The target is an SRPBCC family protein from Actinomycetes.

Target sequence: MMTFTRRVELPCTVADAFAALHDPAVFRRVSRPFLHFTPLDPTTFPERYESGKSYVVGAKAFGLVPLGAQEINPTTSRDAKRSVFVDNGRGVSGALGAMNHFHHTMTLEPSDHGATVLSDTLEWDAGLLSPAFYIGFRFFWWWRHRVMMRLARNW

Starting binder sequence: DDDDFFDDISEDDLKLLKLGFALNTAAVLVVYELLNNDDFRKLLESNPKAKKSFISILKSVFKAFAKFIKKYDDDDDDMVDVIDKFFN

The predicted pose of the binder on its target:
Amino acid sequence: MMTFTRRVELPCTVADAFAALHDPAVFRRVSRPFLHFTPLDPTTFPERYESGKSYVVGAKAFGLVPLGAQEINPTTSRDAKRSVFVDNGRGVSGALGAMNHFHHTMTLEPSDHGATVLSDTLEWDAGLLSPAFYIGFRFFWWWRHRVMMRLARNW
Amino acid sequence: DDDDFFDDISEDDLKLLKLGFALNTAAVLVVYELLNNDDFRKLLESNPKAKKSFISILKSVFKAFAKFIKKYDDDDDDMVDVIDKFFN
């Protein structure tokens, strides 16, 4: 079992960041060029991800190298200070299916400066592959946060 | 405005990042295929020296990738130390 947390400050409100986490266009935009996702079941991306629903996507590195399929299964909650988006999905097939456990928590809180702090916590187990997923996740979430910082200026 | 996404990352640096990600992805796929091969699993189960060598190779490969991308990662945790701890 490995875990990883990365934080970033986004130049937007918590409400706007929370809406963006539900938007499959944002999900796809922050993943390129490294990962490209296609909807498998349902066969189209929704207009927004809905709490309690399951979405199976295929993943390809650089749009070319199939990695298998992943389930996205959101659960969201809000209180006075925090908005939380949890992905309780799983690896479905291919190399992604090597993950026996996967859990991704995104927490949004107001910063002291009127912006938003996003914390991403990932927890996974893929046996001997766990360190390779670790390297990939650290790089990929560094990249995603970088793209999100730019996108959030217009959210 | 889209050009501003990459004003602090050169085209050459982006090519190196893409290469590093591709190599790590290739390593995942190779290891995945080996671990899902019954003959390979039986070899590791029956041969402690082969298992130790395989683990040593995995450790070296993963640490090399970690060192390659470390300059872009500003997290407090050292990836190399985390990988060492996982295998020890």

All structures and binding effects described here are computed, not measured.

## Mutant 1: F21V

Under F21V, predicted affinity holds steady, and the starting design remains the current lead. In binder helix 1, valine keeps phenylalanine's contacts with target Phe34, Phe62 and Phe139 but misses Leu35. Binder Asn24 also loses its contacts. A smaller hydrophobic side chain apparently suffices against this aromatic patch.

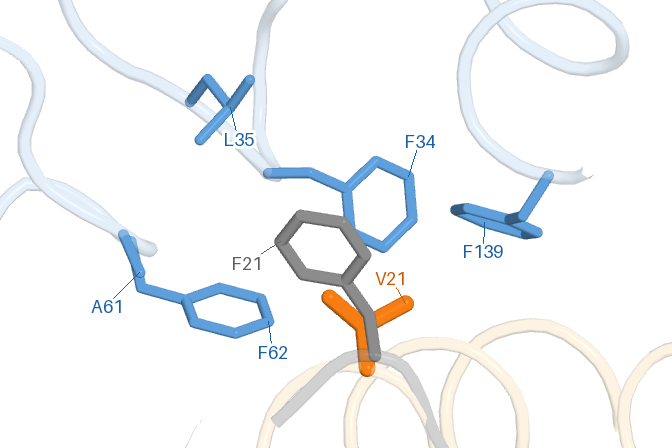
F21V near target Phe34, Leu35, Phe62 and Phe139, with the old side chain gray, the new one orange and target residues blue. Only one of the repeated predictions is pictured each time, with dashes for its possible hydrogen bonds; only those that persist from model to model count as bonds in the text.

## Mutant 2: F6P

Introducing F6P increases predicted affinity, and this mutant becomes the current lead. In the binder's N-terminal loop, proline retains phenylalanine's contact with target Trp143 and adds Arg146. Binder Asp3 gains a backbone hydrogen bond to target Arg150, and binder Asp4 a salt bridge to target Arg29, although some packing is lost elsewhere. Proline's rigidity may orient the acidic loop toward these arginines.

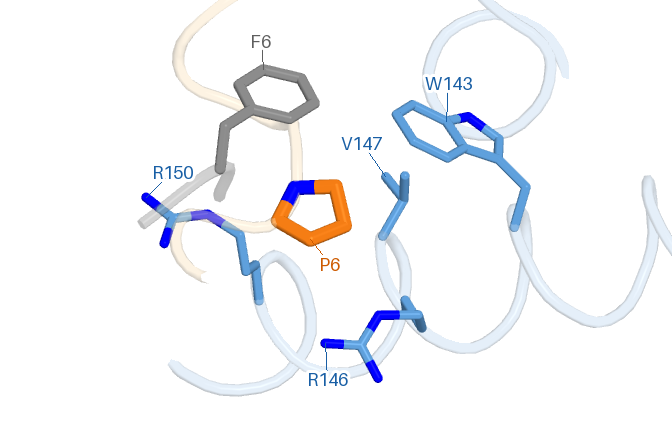
F6P near target Trp143, Arg146 and Arg150.

## Mutant 3: I83V

I83V renders the binder no more or less sticky in the model and is not kept. In helix 4, valine still packs against target Ile135 and adds Pro131, while binder Asp75 loses its backbone hydrogen bond to target Arg138. Either branched hydrophobic residue seems to suit this nonpolar surface.

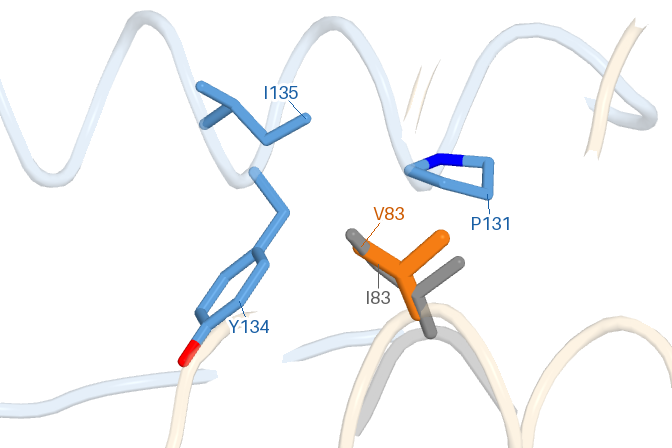
I83V near target Pro131, Tyr134 and Ile135.

## Mutant 4: D1E

Under D1E, computed affinity stays about level, and the current lead stands. The binder's terminal aspartate forms a salt bridge with target Arg32, which the longer glutamate only grazes. This pairing probably contributes little.

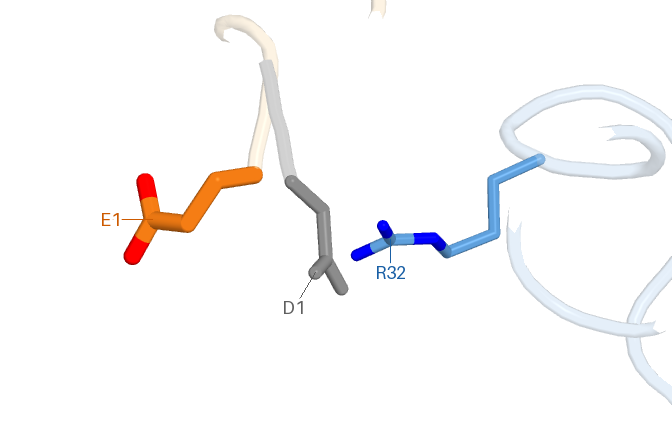
D1E near target Arg32.

## Mutant 5: D3N, K18M, F54P

Introducing D3N, K18M and F54P sharply decreases predicted affinity, and all are discarded. In the current lead, binder Asp3 bonds to target Arg150, Lys18 in helix 1 lies against target Pro33, Phe34 and Phe62, and binder Phe54 meets target Leu128. The mutant has no reliable pose. Proline could disrupt helix 3, but its effect is not isolated.

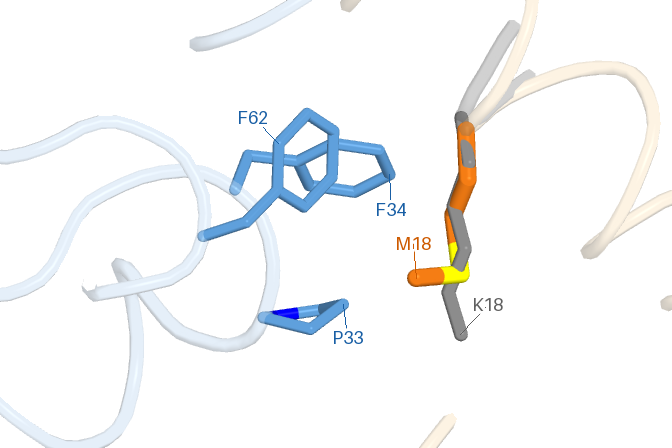
K18M near target Pro33, Phe34 and Phe62.

## Mutant 6: D8A, V82Y, F87V

Together, D8A, V82Y and F87V make the binder far less sticky in the model and are dropped. Alanine removes the binder loop's salt bridge to target Arg146. In helix 4, Val87 nearly loses the contact phenylalanine makes with target Pro131. Binder Tyr82 keeps target Tyr134, adds Met2 and hydrogen-bonds to the Thr3 backbone. The losses may outweigh these gains.

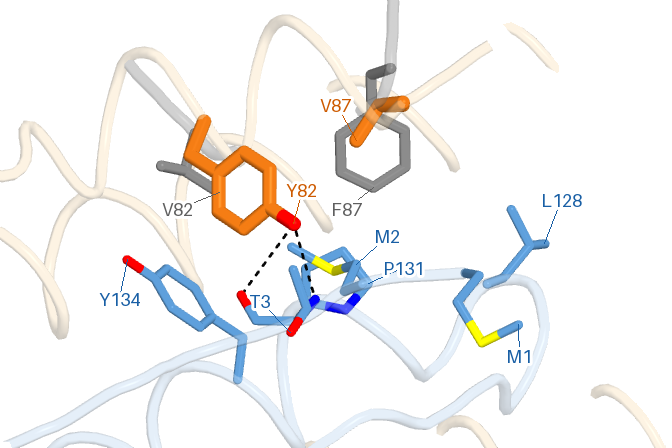
V82Y and F87V near target Met2, Thr3, Pro131 and Tyr134.

## Mutant 7: A22K, F54H, D75E

Under A22K, F54H and D75E, predicted affinity falls steeply, so the current lead stays. Lys22 in binder helix 1 still touches target Phe62, but puts a charge beside that nonpolar ring. In helix 3, both His54 and Leu58 lose target Leu128. Binder Glu75 trades a backbone hydrogen bond to target Arg138 for a salt bridge to Arg6. Poorer hydrophobic packing is a plausible cause.

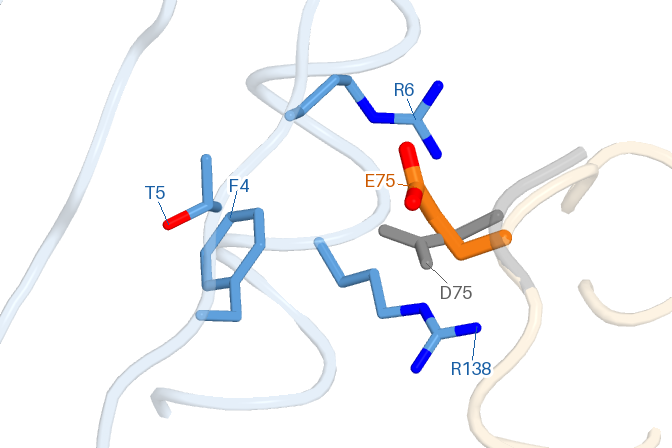
D75E near target Arg6 and Arg138.

## Mutant 8: D78N

Introducing D78N leaves predicted affinity essentially unchanged, and it is not retained. Both residues, in the binder loop before helix 4, only brush target Arg138, so the charge here seems dispensable.

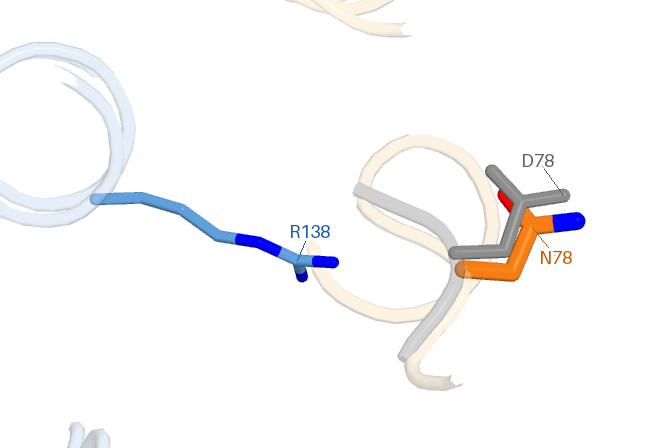
D78N near target Arg138.

## Mutant 9: K18R

K18R leaves the modelled binder about as sticky as before and is not adopted. Arginine keeps lysine's contacts with target Pro33 and Phe62 and loses Phe34, which binder Leu17 picks up. Either long side chain can apparently lay its hydrocarbon stem on this patch.

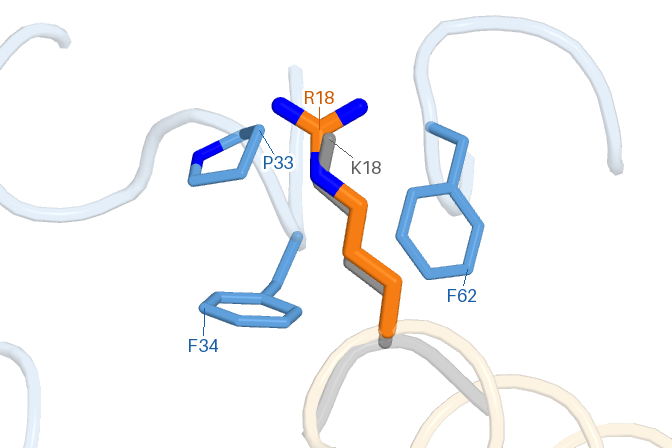
K18R near target Pro33, Phe34 and Phe62.

## Mutant 10: V31E, D73S, D74L

Under V31E, D73S and D74L, computed affinity drops markedly, and none is kept. Glu31 in binder helix 1 sets a charge against target Leu129, where valine offers a nonpolar match. In the binder loop, Ser73 gives up salt bridges to target Arg6 and Arg138, while Leu74 exchanges its Arg6 bridge for packing on target Trp142. Both the misplaced charge and the lost pairings could contribute.

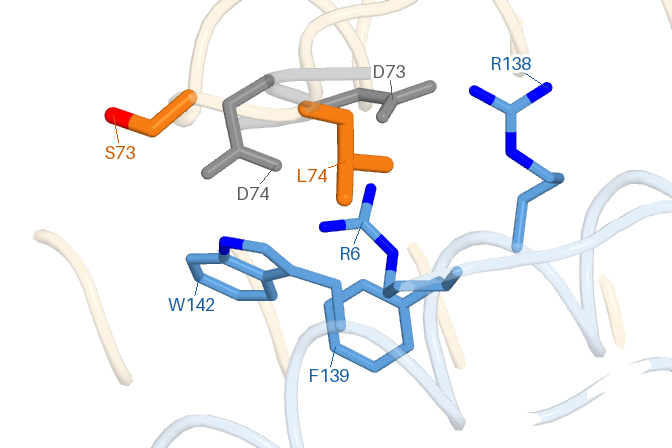
D73S and D74L near target Arg6, Arg138 and Trp142.

## Mutant 11: K18R, L29H, L58M

Introducing K18R, L29H and L58M decreases predicted affinity, leaving the current lead in place. Binder Arg18 keeps target Phe34 and Phe62 but loses Pro33. His29 in helix 1 retains target Leu67 and adds a hydrogen bond to the Pro66 backbone, and Met58 in helix 3 retains target Leu128. K18R alone is neutral, which casts suspicion on the leucine replacements, but the contacts do not explain the decline.

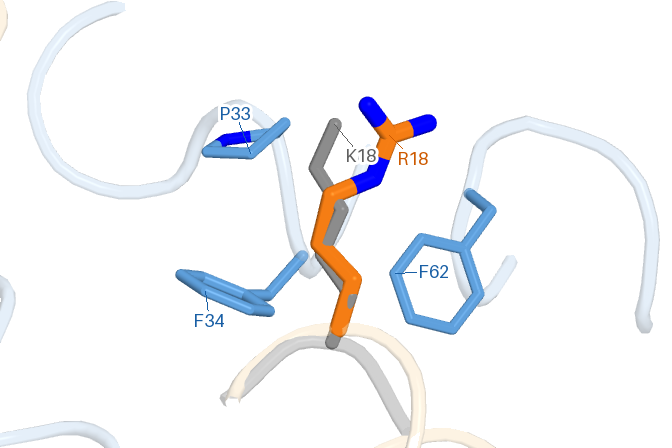
K18R near target Pro33, Phe34 and Phe62.

## Mutant 12: L14P, N24D, F87M

L14P, N24D and F87M render the binder much less sticky by prediction and are rejected. In the current lead, binder Leu14 packs on target Trp143, binder Asn24 hydrogen-bonds to the target Ala132 backbone, and binder Phe87 covers target Pro131. No dependable pose emerges for the mutant. Proline may distort helix 1, and aspartate lacks asparagine's hydrogen-bond donor.

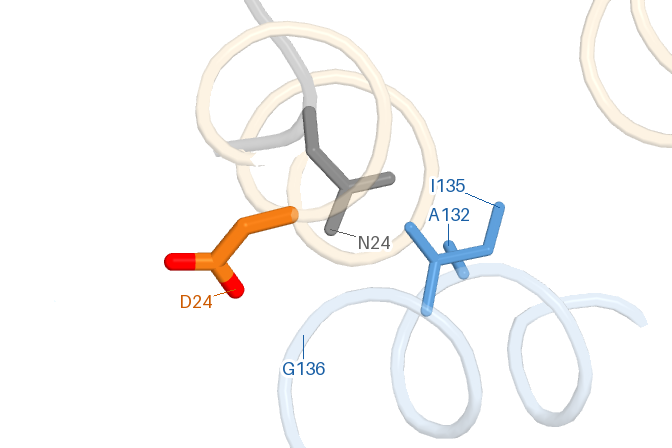
N24D near target Ala132 and Ile135, with the mutant laid onto the earlier design's pose.

## Mutant 13: D1T, D4W, D75F

Under D1T, D4W and D75F, predicted affinity goes down, and the current lead is retained. Binder Thr1 loses the salt bridge to target Arg32. Binder Trp4 packs on target Arg29 and Arg32 but forfeits the Arg29 bridge. Binder Phe75 rests on target Arg6 and Arg138 without the former backbone hydrogen bond. Aromatic packing may substitute poorly for acidic loop residues on these basic surfaces.

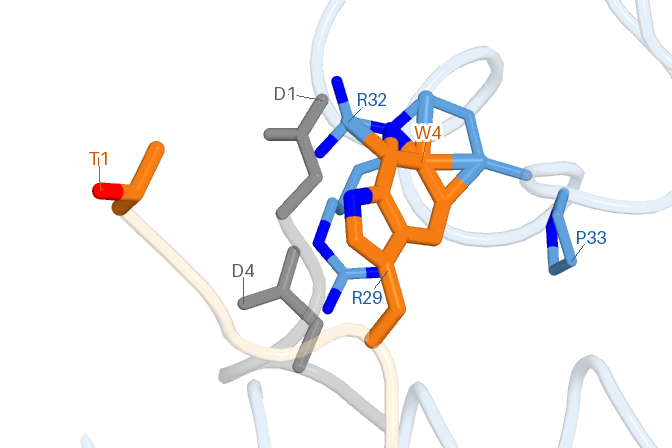
D1T and D4W near target Arg29 and Arg32, with the old binder laid onto the new pose.

## Mutant 14: F62R, D77M, F87L

Introducing F62R, D77M and F87L greatly decreases computed affinity, and all are set aside. In the current lead, Phe62 in binder helix 3 covers target Pro131 and Ala132, binder Phe87 also meets Pro131, and binder Asp77 makes a backbone hydrogen bond to target Arg138. The mutant's placement is uncertain. Arginine likely suits the nonpolar site poorly, though its effect is not separable.

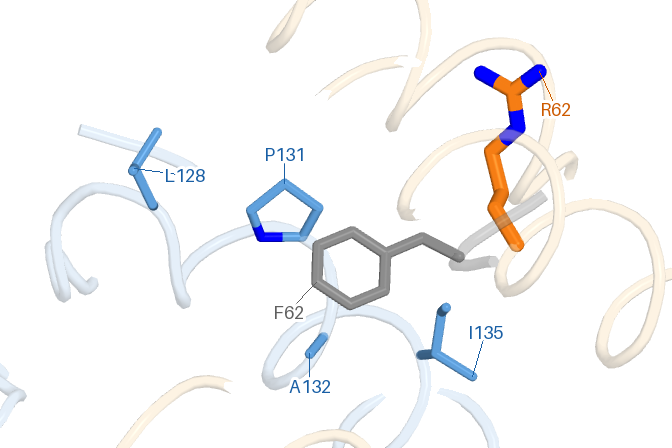
F62R near target Pro131, Ala132 and Ile135.

## Mutant 15: D3Y, K18I, F86H

With D3Y, K18I and F86H, the modelled binder is far less sticky, and the current lead holds. Binder Tyr3 leaves target Arg150 for Arg32, Pro33 and a hydrogen bond to His36. Binder Ile18 loses target Pro33. His86 in helix 4 keeps target Met2 and Pro131, loses Ser130 and hydrogen-bonds to the Gly127 backbone. The new bonds may not offset a shifted loop and a more polar ring.

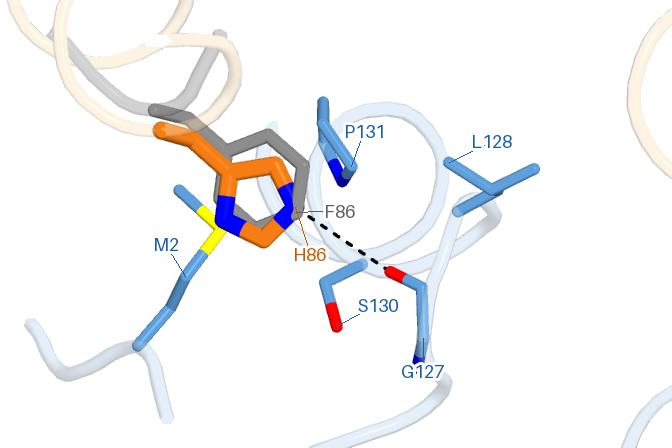
F86H near target Met2, Gly127, Ser130 and Pro131.

## Mutant 16: V28I, Y32H, M79I

Under V28I, Y32H and M79I, predicted affinity goes up, and this mutant becomes the current lead. In binder helix 1, the larger Ile28 adds target Leu129 to Ala132 and Phe133, while His32 keeps target Gly94 and Ala95 but loses Ala98. Ile79 in helix 4 adds target Ile135 to Tyr134 and Arg138. Fuller hydrophobic packing may explain the gain, though no substitution is tested alone.

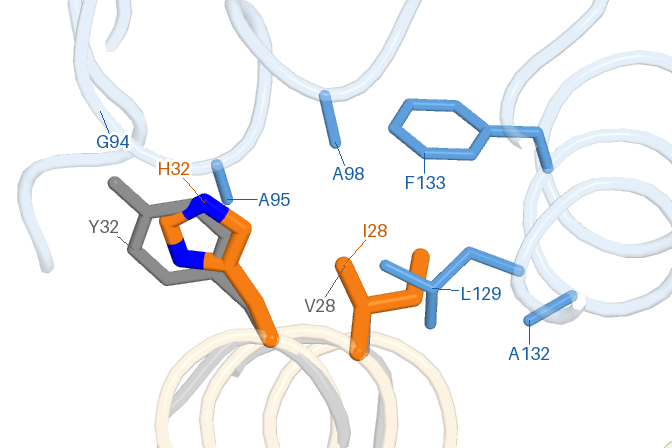
V28I and Y32H near target Gly94, Ala95, Leu129, Ala132 and Phe133.

## Final design and target preferences

The best design overall carries F6P, V28I, Y32H and M79I, and its interface is predicted with confidence.

Final sequence: DDDDFPDDISEDDLKLLKLGFALNTAAILVVHELLNNDDFRKLLESNPKAKKSFISILKSVFKAFAKFIKKYDDDDDDIVDVIDKFFN

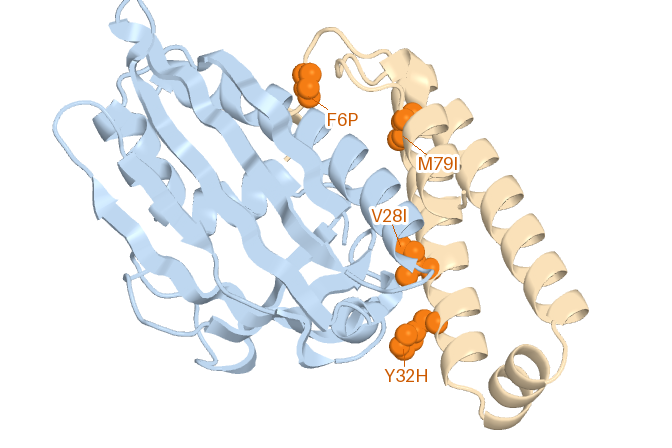
The final complex, with the target pale blue, the binder pale orange and side chains that differ from the start as orange spheres.

The predictions favor a hydrophobic center flanked by acidic loops. Nonpolar binder residues at 28, 31, 58, 62, 79, 83, 86 and 87 cover the target from Leu128 to Ile135, where binder Asn24 supplies a hydrogen bond. Binder Leu14, Leu17 and Phe21 meet the target's aromatic residues, including Phe34, Phe139 and Trp143. Valine is tolerated at binder positions 21 and 83, and arginine at 18.

At the edges, the predictions favor proline at binder position 6 and aspartates at 4, 8, 73 and 74, which pair with target Arg29, Arg146, Arg6 and Arg138. They disfavor mutants that put proline inside helices, place charged or polar groups on the nonpolar center, replace binder Phe87 or strip these salt bridges. Those cautions rest on combined substitutions, so each position's share remains uncertain.